Mutations at a nanobody interface with an Hsp90 ATPase activator-like protein

A loop tryptophan, offering a broad aromatic face and a hydrogen-bonding ring nitrogen, distinguishes this site on the Activator of Hsp90 ATPase-like protein from Actinomycetes. Beside it lie strands bearing threonines, arginines and glutamates. The structures and binding effects described here are inferred by computation, and none has been observed experimentally.

Target sequence: MSEVGRTQDVGYEVGVSKTFDATLDRVWQHLVSPAGFGTWVGAGARLPSGRGEQYQADDGTTGELRSLHTGDRIRATCRPPGWTHDTTIQLTVRPAAGDRTTVRLHQEWLADAHEREQQREHWRAVMARLEQDLSIPTTE

Starting nanobody: DVQLQASGGGSVQAGGSLRLSCVASQNLSSGWFVGWYRQVPGSQRERVALINSGVTKYAGSVEGRFTISRDNAKNSIYLQMNNLKPEDSAVYYCRADYDDDYWGQGTQVTVSS

Predicted starting complex, target first:
């Protein structure tokens, strides 16, 4: 309902999560693939090969890989197009009941509540797009 | 992996100044996100100031009175607090973020009227 702007418990961050009807291995492989990385980070972006290396999407989103733990989480910086400061994003995968997978996106170091709400809408749309990607039956 | 030690707290009368220090166990390049947070008993922590790559942001309640800064030669982060008010009384924590999230142990600031 109402936003918790600069109150004690928010800290200008956003978290969105979604449980996918797909195994953890399938979800992870998609998220790190060129197609999947492009879906959640931005078209044209590719996962950098090492820590400290940068990525850039076609829309101008830029960032730097900060850590990657296979099958667990990816942490990077993210500067959306037109922004004058960086944020951090972390994407985590966890097993869920019925051989499903929960993906959580957490973004921090946002400047204010306006940026937080803008990014919440963005990441919710990303989760919906990932669901479309993962709903396609796997072929060999 | 990274340890942060906060210090510089103490008691001061309203209108006074304090400078908080946070010493890191390793060099924090400009790409690190660094912030100061504060917490009063019974409340959650609130962000007071942040700095990353030369960009600073402040909570509205401290803007114009507090200044965050870094000294890379000393692996230190500072919060200069001027014109202190009783409502600034809290435990102050430094935070640093790069590959993971690191917190200092806190330092008490008490401002008496």
């Amino acid at each position: 309902m109402s936003e918790v702007g600069r109150t004690q418990d928010v800290g200008y961050e956003v978290g969105v999560s979604k449980t996918f009807d797909a195994t953890l291995d399938r979800v992870w492989q998609h998220l790190v693939s060129p197609a999947g990385f492009g879906t959640w980070v931005g078209a044209g972006a590719r996962l950098p090969s090492g820590r400290g290396e940068q990525y850039q999407a076609d829309d101008g989103t830029t960032g730097e890989l900060r850590s990657l733990h296979t099958g667990d989480r990816i942490r990077a910086t993210c500067r959306p197009p037109g922004w004058t400061h960086d944020t951090t994003i972390q994407l985590t995968v966890r097993p869920a009941a019925g051989d499903r997978t929960t993906v959580r996106l957490h973004q921090e170091w946002l400047a204010d509540a306006h940026e937080r709400e803008q990014q919440r809408e963005h990441w919710r749309a990303v989760m919906a797009r990932l669901e479309q990607d993962l709903s396609i039956p796997t072929t060999e | 992996d990274v340890q942060l030690q906060a210090s510089g707290g103490g008691s001061v009368q309203a209108g006074g100044s304090l400078r908080l220090s946070c010493v890191a166990s390793q060099n924090l390049s400009s790409g690190w996100f660094v912030g100061w947070y504060r917490q009063v008993p019974g409340s959650q922590r609130e962000r007071v100031a942040l700095i990353n790559s030369g960009v600073t942001k402040y909570a509205g309640s401290v803007e114009g009175r507090f200044t965050i800064s870094r000294d890379n030669a000393k692996n230190s982060i500072y919060l200069q607090m001027n014109n202190l008010k009783p409502e600034d009384s809290a435990v102050y924590y430094c935070r640093a973020d790069y590959d993971d999230d690191y917190w200092g142990q806190g330092t008490q600031v008490t401002v008496s009227s």

Numbering runs sequentially along each chain, without an antibody scheme. Initially, binder Phe33, Leu50, Arg95 and Asp97 surround that tryptophan, target Trp109, while binder Arg47 and Lys57 meet the same loop further along. Each design carries two binder mutations and is compared with the working design, the best so far, which changes only where stated.

F33W with Y98R is predicted to be strongly deleterious. In CDR1, Phe33 lay against target Thr77, Asp86, Thr87, Thr88 and Trp109, whereas tryptophan reaches only Trp109. In CDR3, Arg98 loses the tyrosine's hydrogen bond to target Glu64 and scarcely meets target Arg66. The binder adopts another pose, perhaps because of added bulk or charge.

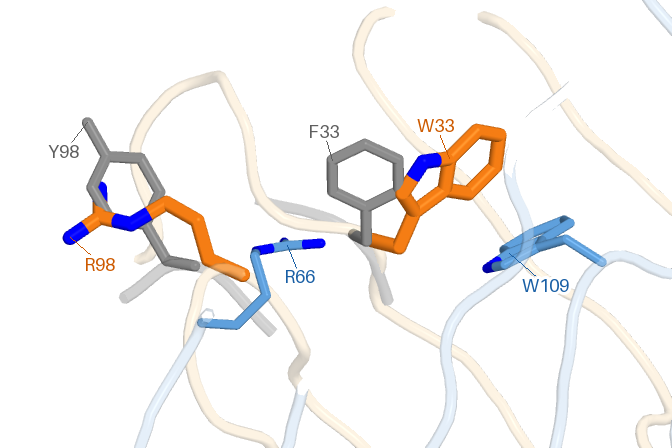
F33W and Y98R near target Arg66 and Trp109, with the old binder laid onto the new pose (old side chains gray, new ones orange, target residues blue). The close-ups each come from a single predicted structure, whose polar contacts are dashed; the text counts only contacts that most of the models share.

K57W with D97Y is predicted to be beneficial, and becomes the working design. In CDR2, Lys57 touched only target Ala111; tryptophan adds packing on target Tyr12 and a hydrogen bond to the Ala111 backbone. Tyr97 trades the aspartate's contacts with target Arg75 and Trp109 for packing on Thr88, while binder Asp99 gains a salt bridge to target Arg51. The new contacts plausibly outweigh the losses.

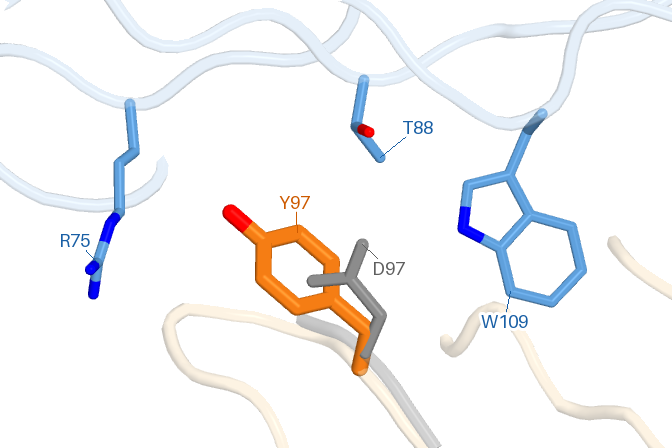
D97Y with target Arg75, Thr88 and Trp109.

G35P with D100R is computed to be highly unfavorable. Pro35 in CDR1 packs on target Trp109, which glycine only grazed, but Arg100 in CDR3 forfeits a salt bridge to target Arg75. Binder Phe33, Arg47 and Trp57 each lose a contact, so the rigid proline may also disturb the fit.

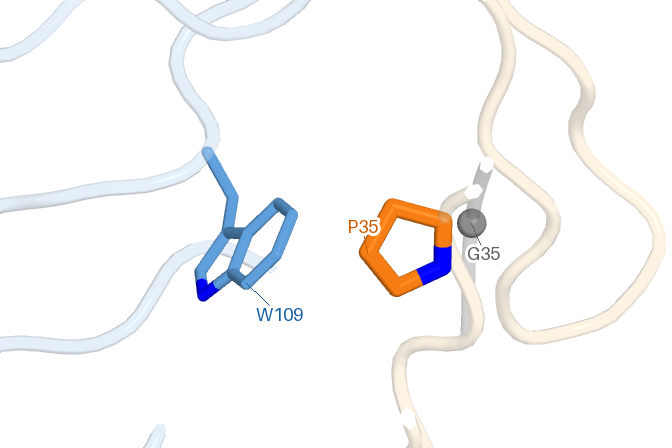
G35P with target Trp109.

Y97R with Y98W is predicted to destabilize the complex severely. The tyrosines had engaged target Thr88, Glu64 and Arg66. No reliable pose emerges, so the new contacts are unknown, although extra positive charge near target Arg75 is a possible liability.

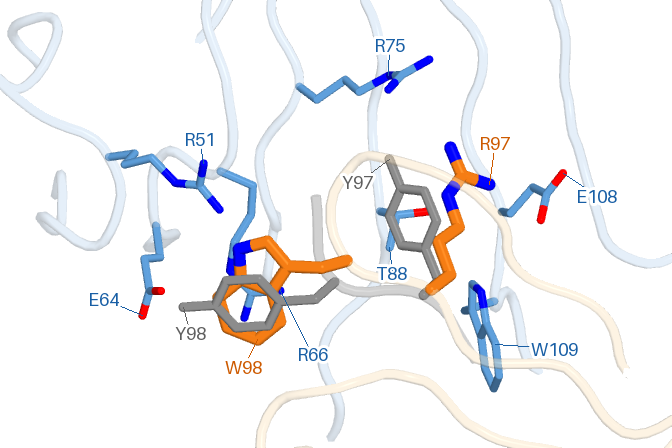
Y97R and Y98W laid onto the earlier pose, near target Glu64, Arg66, Arg75 and Thr88.

For G35L with Y98S, the predicted effect is strongly deleterious. Leucine adds bulk beside target Trp109, and serine lacks the ring and reach that let Tyr98 span target Arg66 and Glu64. The placement is too uncertain to test either explanation.

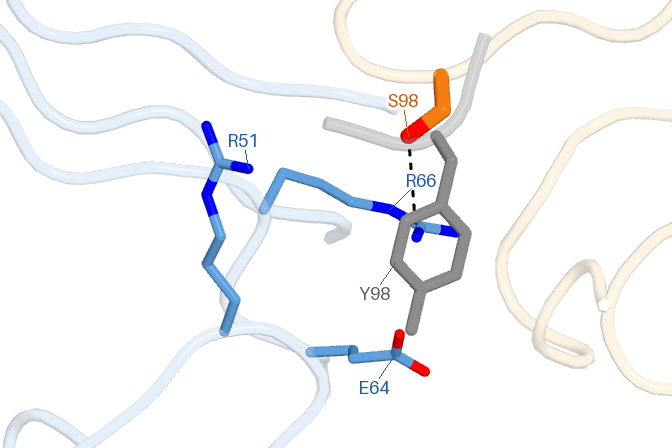
Y98S with target Arg51, Glu64 and Arg66.

I51V with D99Q is computed to be very unfavorable. Binder position 51, in CDR2, only brushes target Trp109 with either side chain. Gln99 keeps the aspartate's packing but reduces its salt bridge with target Arg51 to a hydrogen bond, and binder Phe33 leaves target Thr87. These modest changes do not fully explain so large a loss.

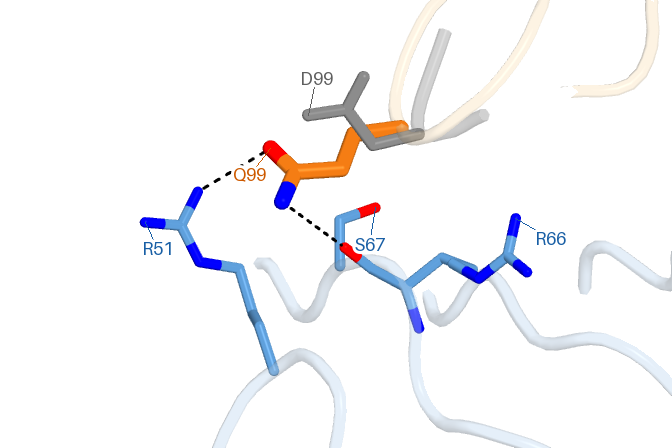
D99Q with target Arg51, Arg66 and Ser67.

F33L with Y98F is predicted to be sharply destabilizing. Leucine removes the flat ring beside target Trp109, and phenylalanine removes the hydroxyl that could bond to target Glu64. Although both mutations are conservative, the model finds no dependable pose.

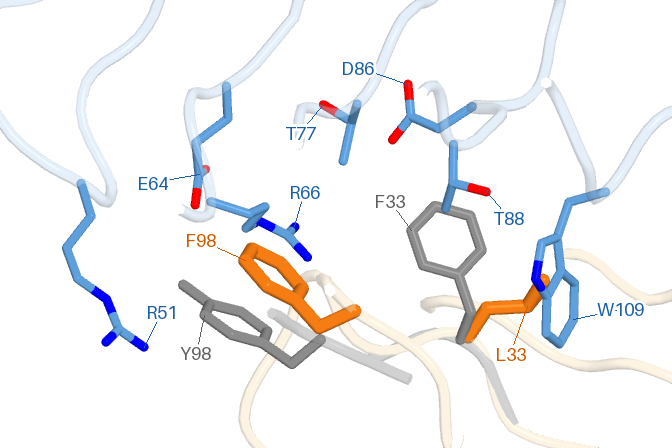
F33L and Y98F laid onto the earlier pose, near target Glu64, Arg66, Thr88 and Trp109.

Y97D with D101N is predicted to stabilize the complex, and both are carried forward. The restored Asp97 goes beyond the tyrosine's packing on target Thr88, forming a salt bridge to Arg75 and hydrogen bonds to Thr88 and Trp109. Asn101 in CDR3 just reaches target Arg75 and Glu108, where aspartate had no stable contact. Binder Asp99 returns from target Arg51 to Ser67. A short carboxylate appears well matched to the polar groups around position 97, though neutralizing position 101 may contribute.

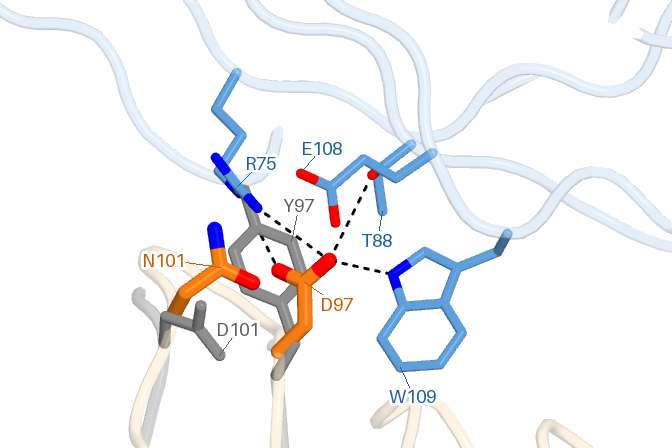
Y97D and D101N with target Arg75, Thr88, Glu108 and Trp109.

F33K with T56P is computed to be unfavorable. Lys33 forms a salt bridge with target Asp86, but loses the ring's packing on Thr77 and Thr88 and approaches the like-charged Arg66. Binder position 56, in CDR2, makes no lasting contact before or after. Binder Gly31, Arg47 and Trp57 each lose a hydrogen bond, suggesting that the ion pair cannot offset a poorer fit.

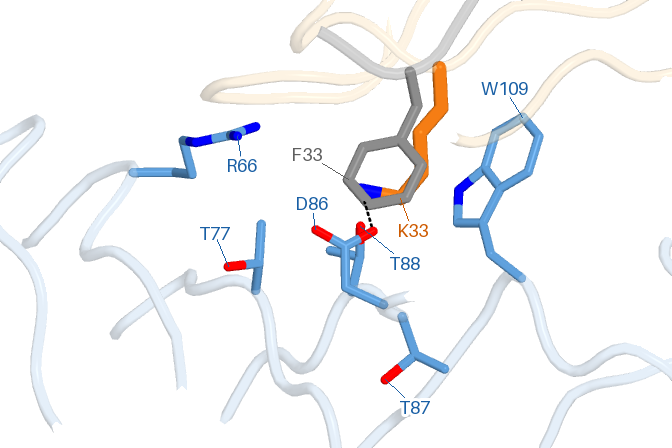
F33K with target Arg66, Thr77, Asp86, Thr88 and Trp109.

Y98E with D100E is predicted to be highly deleterious. Glutamate would put negative charge where Tyr98 bonded to target Glu64, while Asp100 by now only skims target Arg75. Repulsion is conceivable, but no credible pose is available to show it.

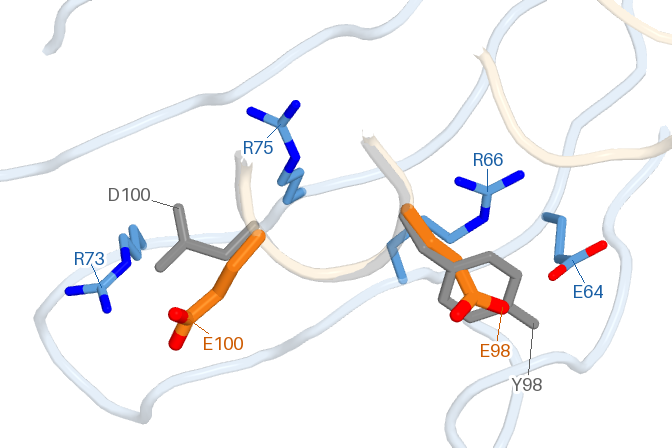
Y98E and D100E with target Glu64, Arg66, Arg73 and Arg75.

G31D with D97E is predicted to destabilize the complex greatly. Asp31 in CDR1 exchanges a backbone hydrogen bond to target Arg66 for a salt bridge, but lies near target Glu64. The longer Glu97 retains the aspartate's bonds while approaching target Glu108. Repulsion or strain may outweigh the added ion pairing.

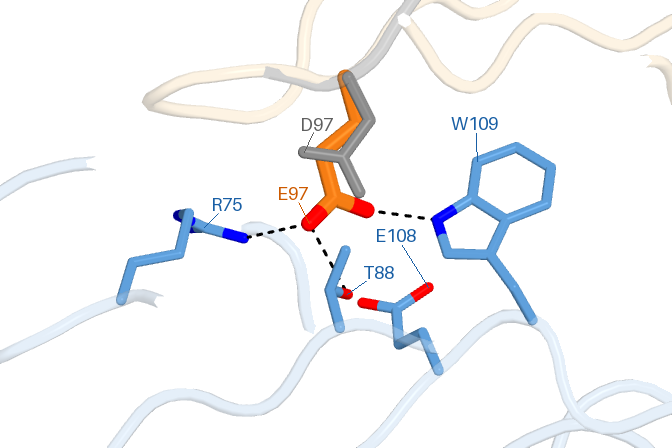
D97E with target Arg75, Thr88, Glu108 and Trp109.

The pair D97S and N101Y is computed to be unfavorable. Tyr101 improves on the asparagine's faint contacts, packing on target Arg75 and Glu108 and hydrogen bonding to the former. However, Ser97 keeps none of the aspartate's interactions, and binder Arg95 leaves target Trp109. Those losses probably dominate.

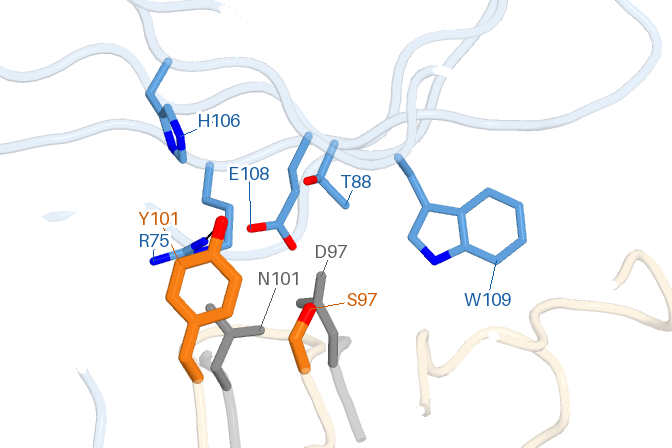
D97S and N101Y with target Arg75, Thr88, Glu108 and Trp109.

D97Y with D99Y is predicted to be strongly deleterious. Tyr97 again replaces a polar network with packing on target Thr88, and Tyr99 lies against target Arg51 and Arg66 without the backbone bond to Ser67. Tyr97 was tolerated earlier, when Asp99 paired with target Arg51, so removing both carboxylates may be the problem.

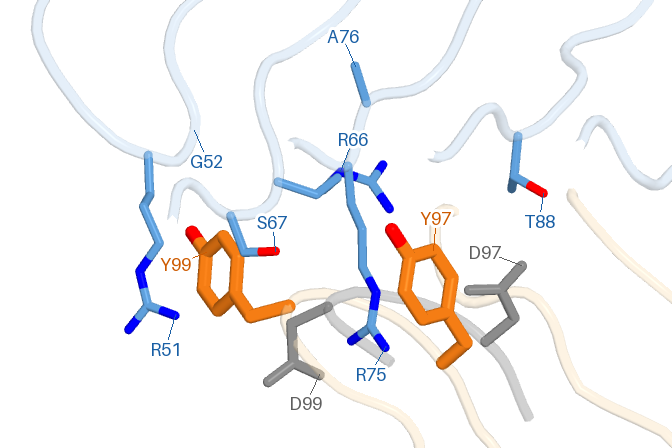
D97Y and D99Y with target Arg51, Arg66, Ser67, Arg75 and Thr88.

Combining F33K with N52S gives a large predicted destabilization. Lys33 pairs with target Asp86 and touches Trp109, but abandons all three threonines. In CDR2, Ser52 packs on target Trp109, whereas asparagine grazed Asp86. The pose shifts, and new contacts with target Val10, Gly11 and Glu13 apparently fail to compensate.

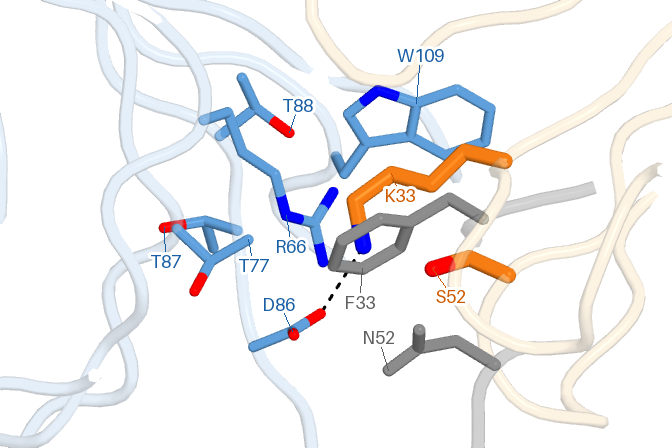
F33K and N52S with target Thr77, Asp86, Thr87, Thr88 and Trp109.

G31Y with L50V is predicted to be deleterious. Tyr31 keeps the backbone bond to target Arg66 and adds nothing, while Val50 in CDR2 still packs on target Trp109. Binder Asn52 and Ser53 gain bonds to target Asp86, but binder Phe33 and Trp57 lose packing on target Thr87 and Ala111, respectively. These mixed changes leave the cause unclear.

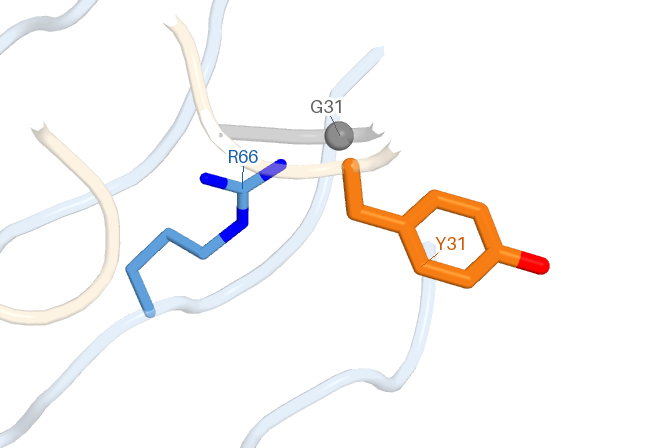
G31Y with target Arg66.

V55W with N101R is computed to be favorable, and becomes the working design. In CDR2, valine barely reached target Thr84 and His85, whereas tryptophan packs on His85 and Ala111. Arg101 turns a marginal contact with target Glu108 into a salt bridge, despite the nearby target Arg75. Both longer side chains seem to extend the interface, and their contributions cannot be separated.

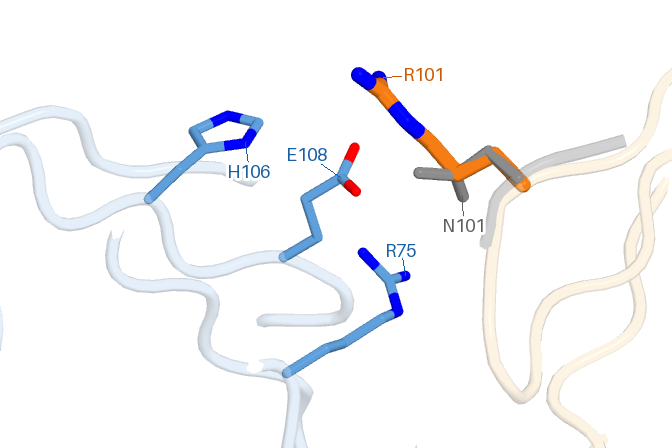
N101R with target Arg75, His106 and Glu108.

F33D with R95Y is predicted to destabilize the complex. The pair removes the ring at position 33 and the CDR3 arginine's salt bridge to target Glu108. Both original residues packed on target Trp109, and their loss may explain a different pose, in which Asp33 pairs with target Arg94 and Tyr95 hardly touches target Asp72.

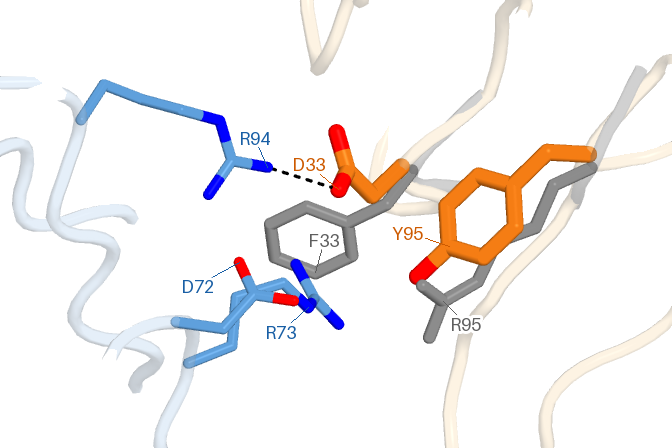
F33D and R95Y near target Asp72, Arg73 and Arg94, with the old binder laid onto the new pose.

G31D with R95L is computed to be strongly unfavorable. Leu95 loses the arginine's hold on target Glu108 and Trp109. In a shifted pose, Asp31 leaves target Arg66 and pairs with Arg75, but sits against the like-charged Glu108, probably a poor exchange.

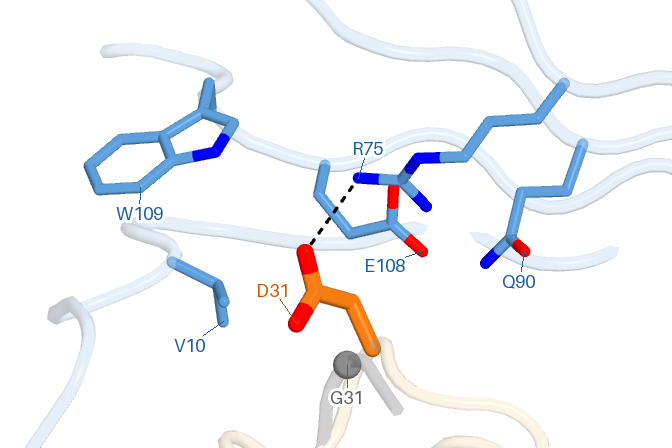
G31D near target Val10, Arg75, Gln90 and Glu108, with the old binder laid onto the new pose.

The best design overall carries V55W, K57W and D101R relative to the start. It is predicted to be far more favorable, with a confidently modelled interface.

Final nanobody: DVQLQASGGGSVQAGGSLRLSCVASQNLSSGWFVGWYRQVPGSQRERVALINSGWTWYAGSVEGRFTISRDNAKNSIYLQMNNLKPEDSAVYYCRADYDDRYWGQGTQVTVSS

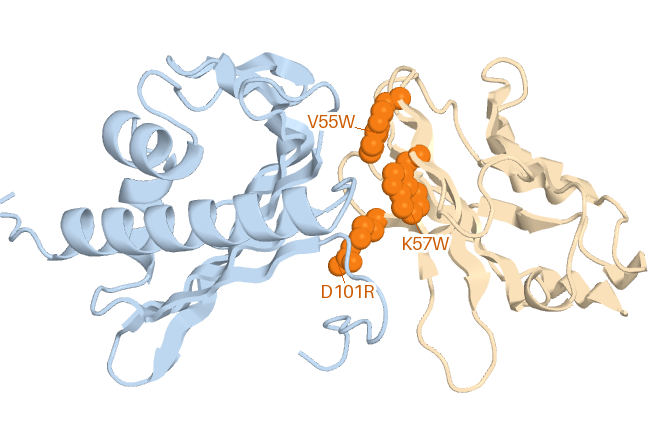
The final complex, with the target pale blue, the binder pale orange and the side chains that differ from the start as orange spheres.

The predictions favor a binder that surrounds target Trp109 with Phe33, Leu50, Arg95 and Asp97, and covers target Tyr12, His85 and Ala111 with tryptophans at 55 and 57, supported by framework Arg47. On the charged strands, they favor a short acid at binder position 97 for target Arg75, arginines at 95 and 101 for target Glu108, and tyrosine at 98 to bond with target Glu64 and stack on Arg66. Binder Gly31 and Asp99 supply backbone hydrogen bonds to target Arg66 and Ser67.

Because all mutations came in pairs, individual preferences remain inferences. Still, every design that replaces binder Gly31, Phe33, Gly35, Arg95, Tyr98, Asp99 or Asp100 is predicted to be deleterious. The predictions also argue against placing acids beside the target's glutamates, or gaining a salt bridge at the expense of broad aromatic packing.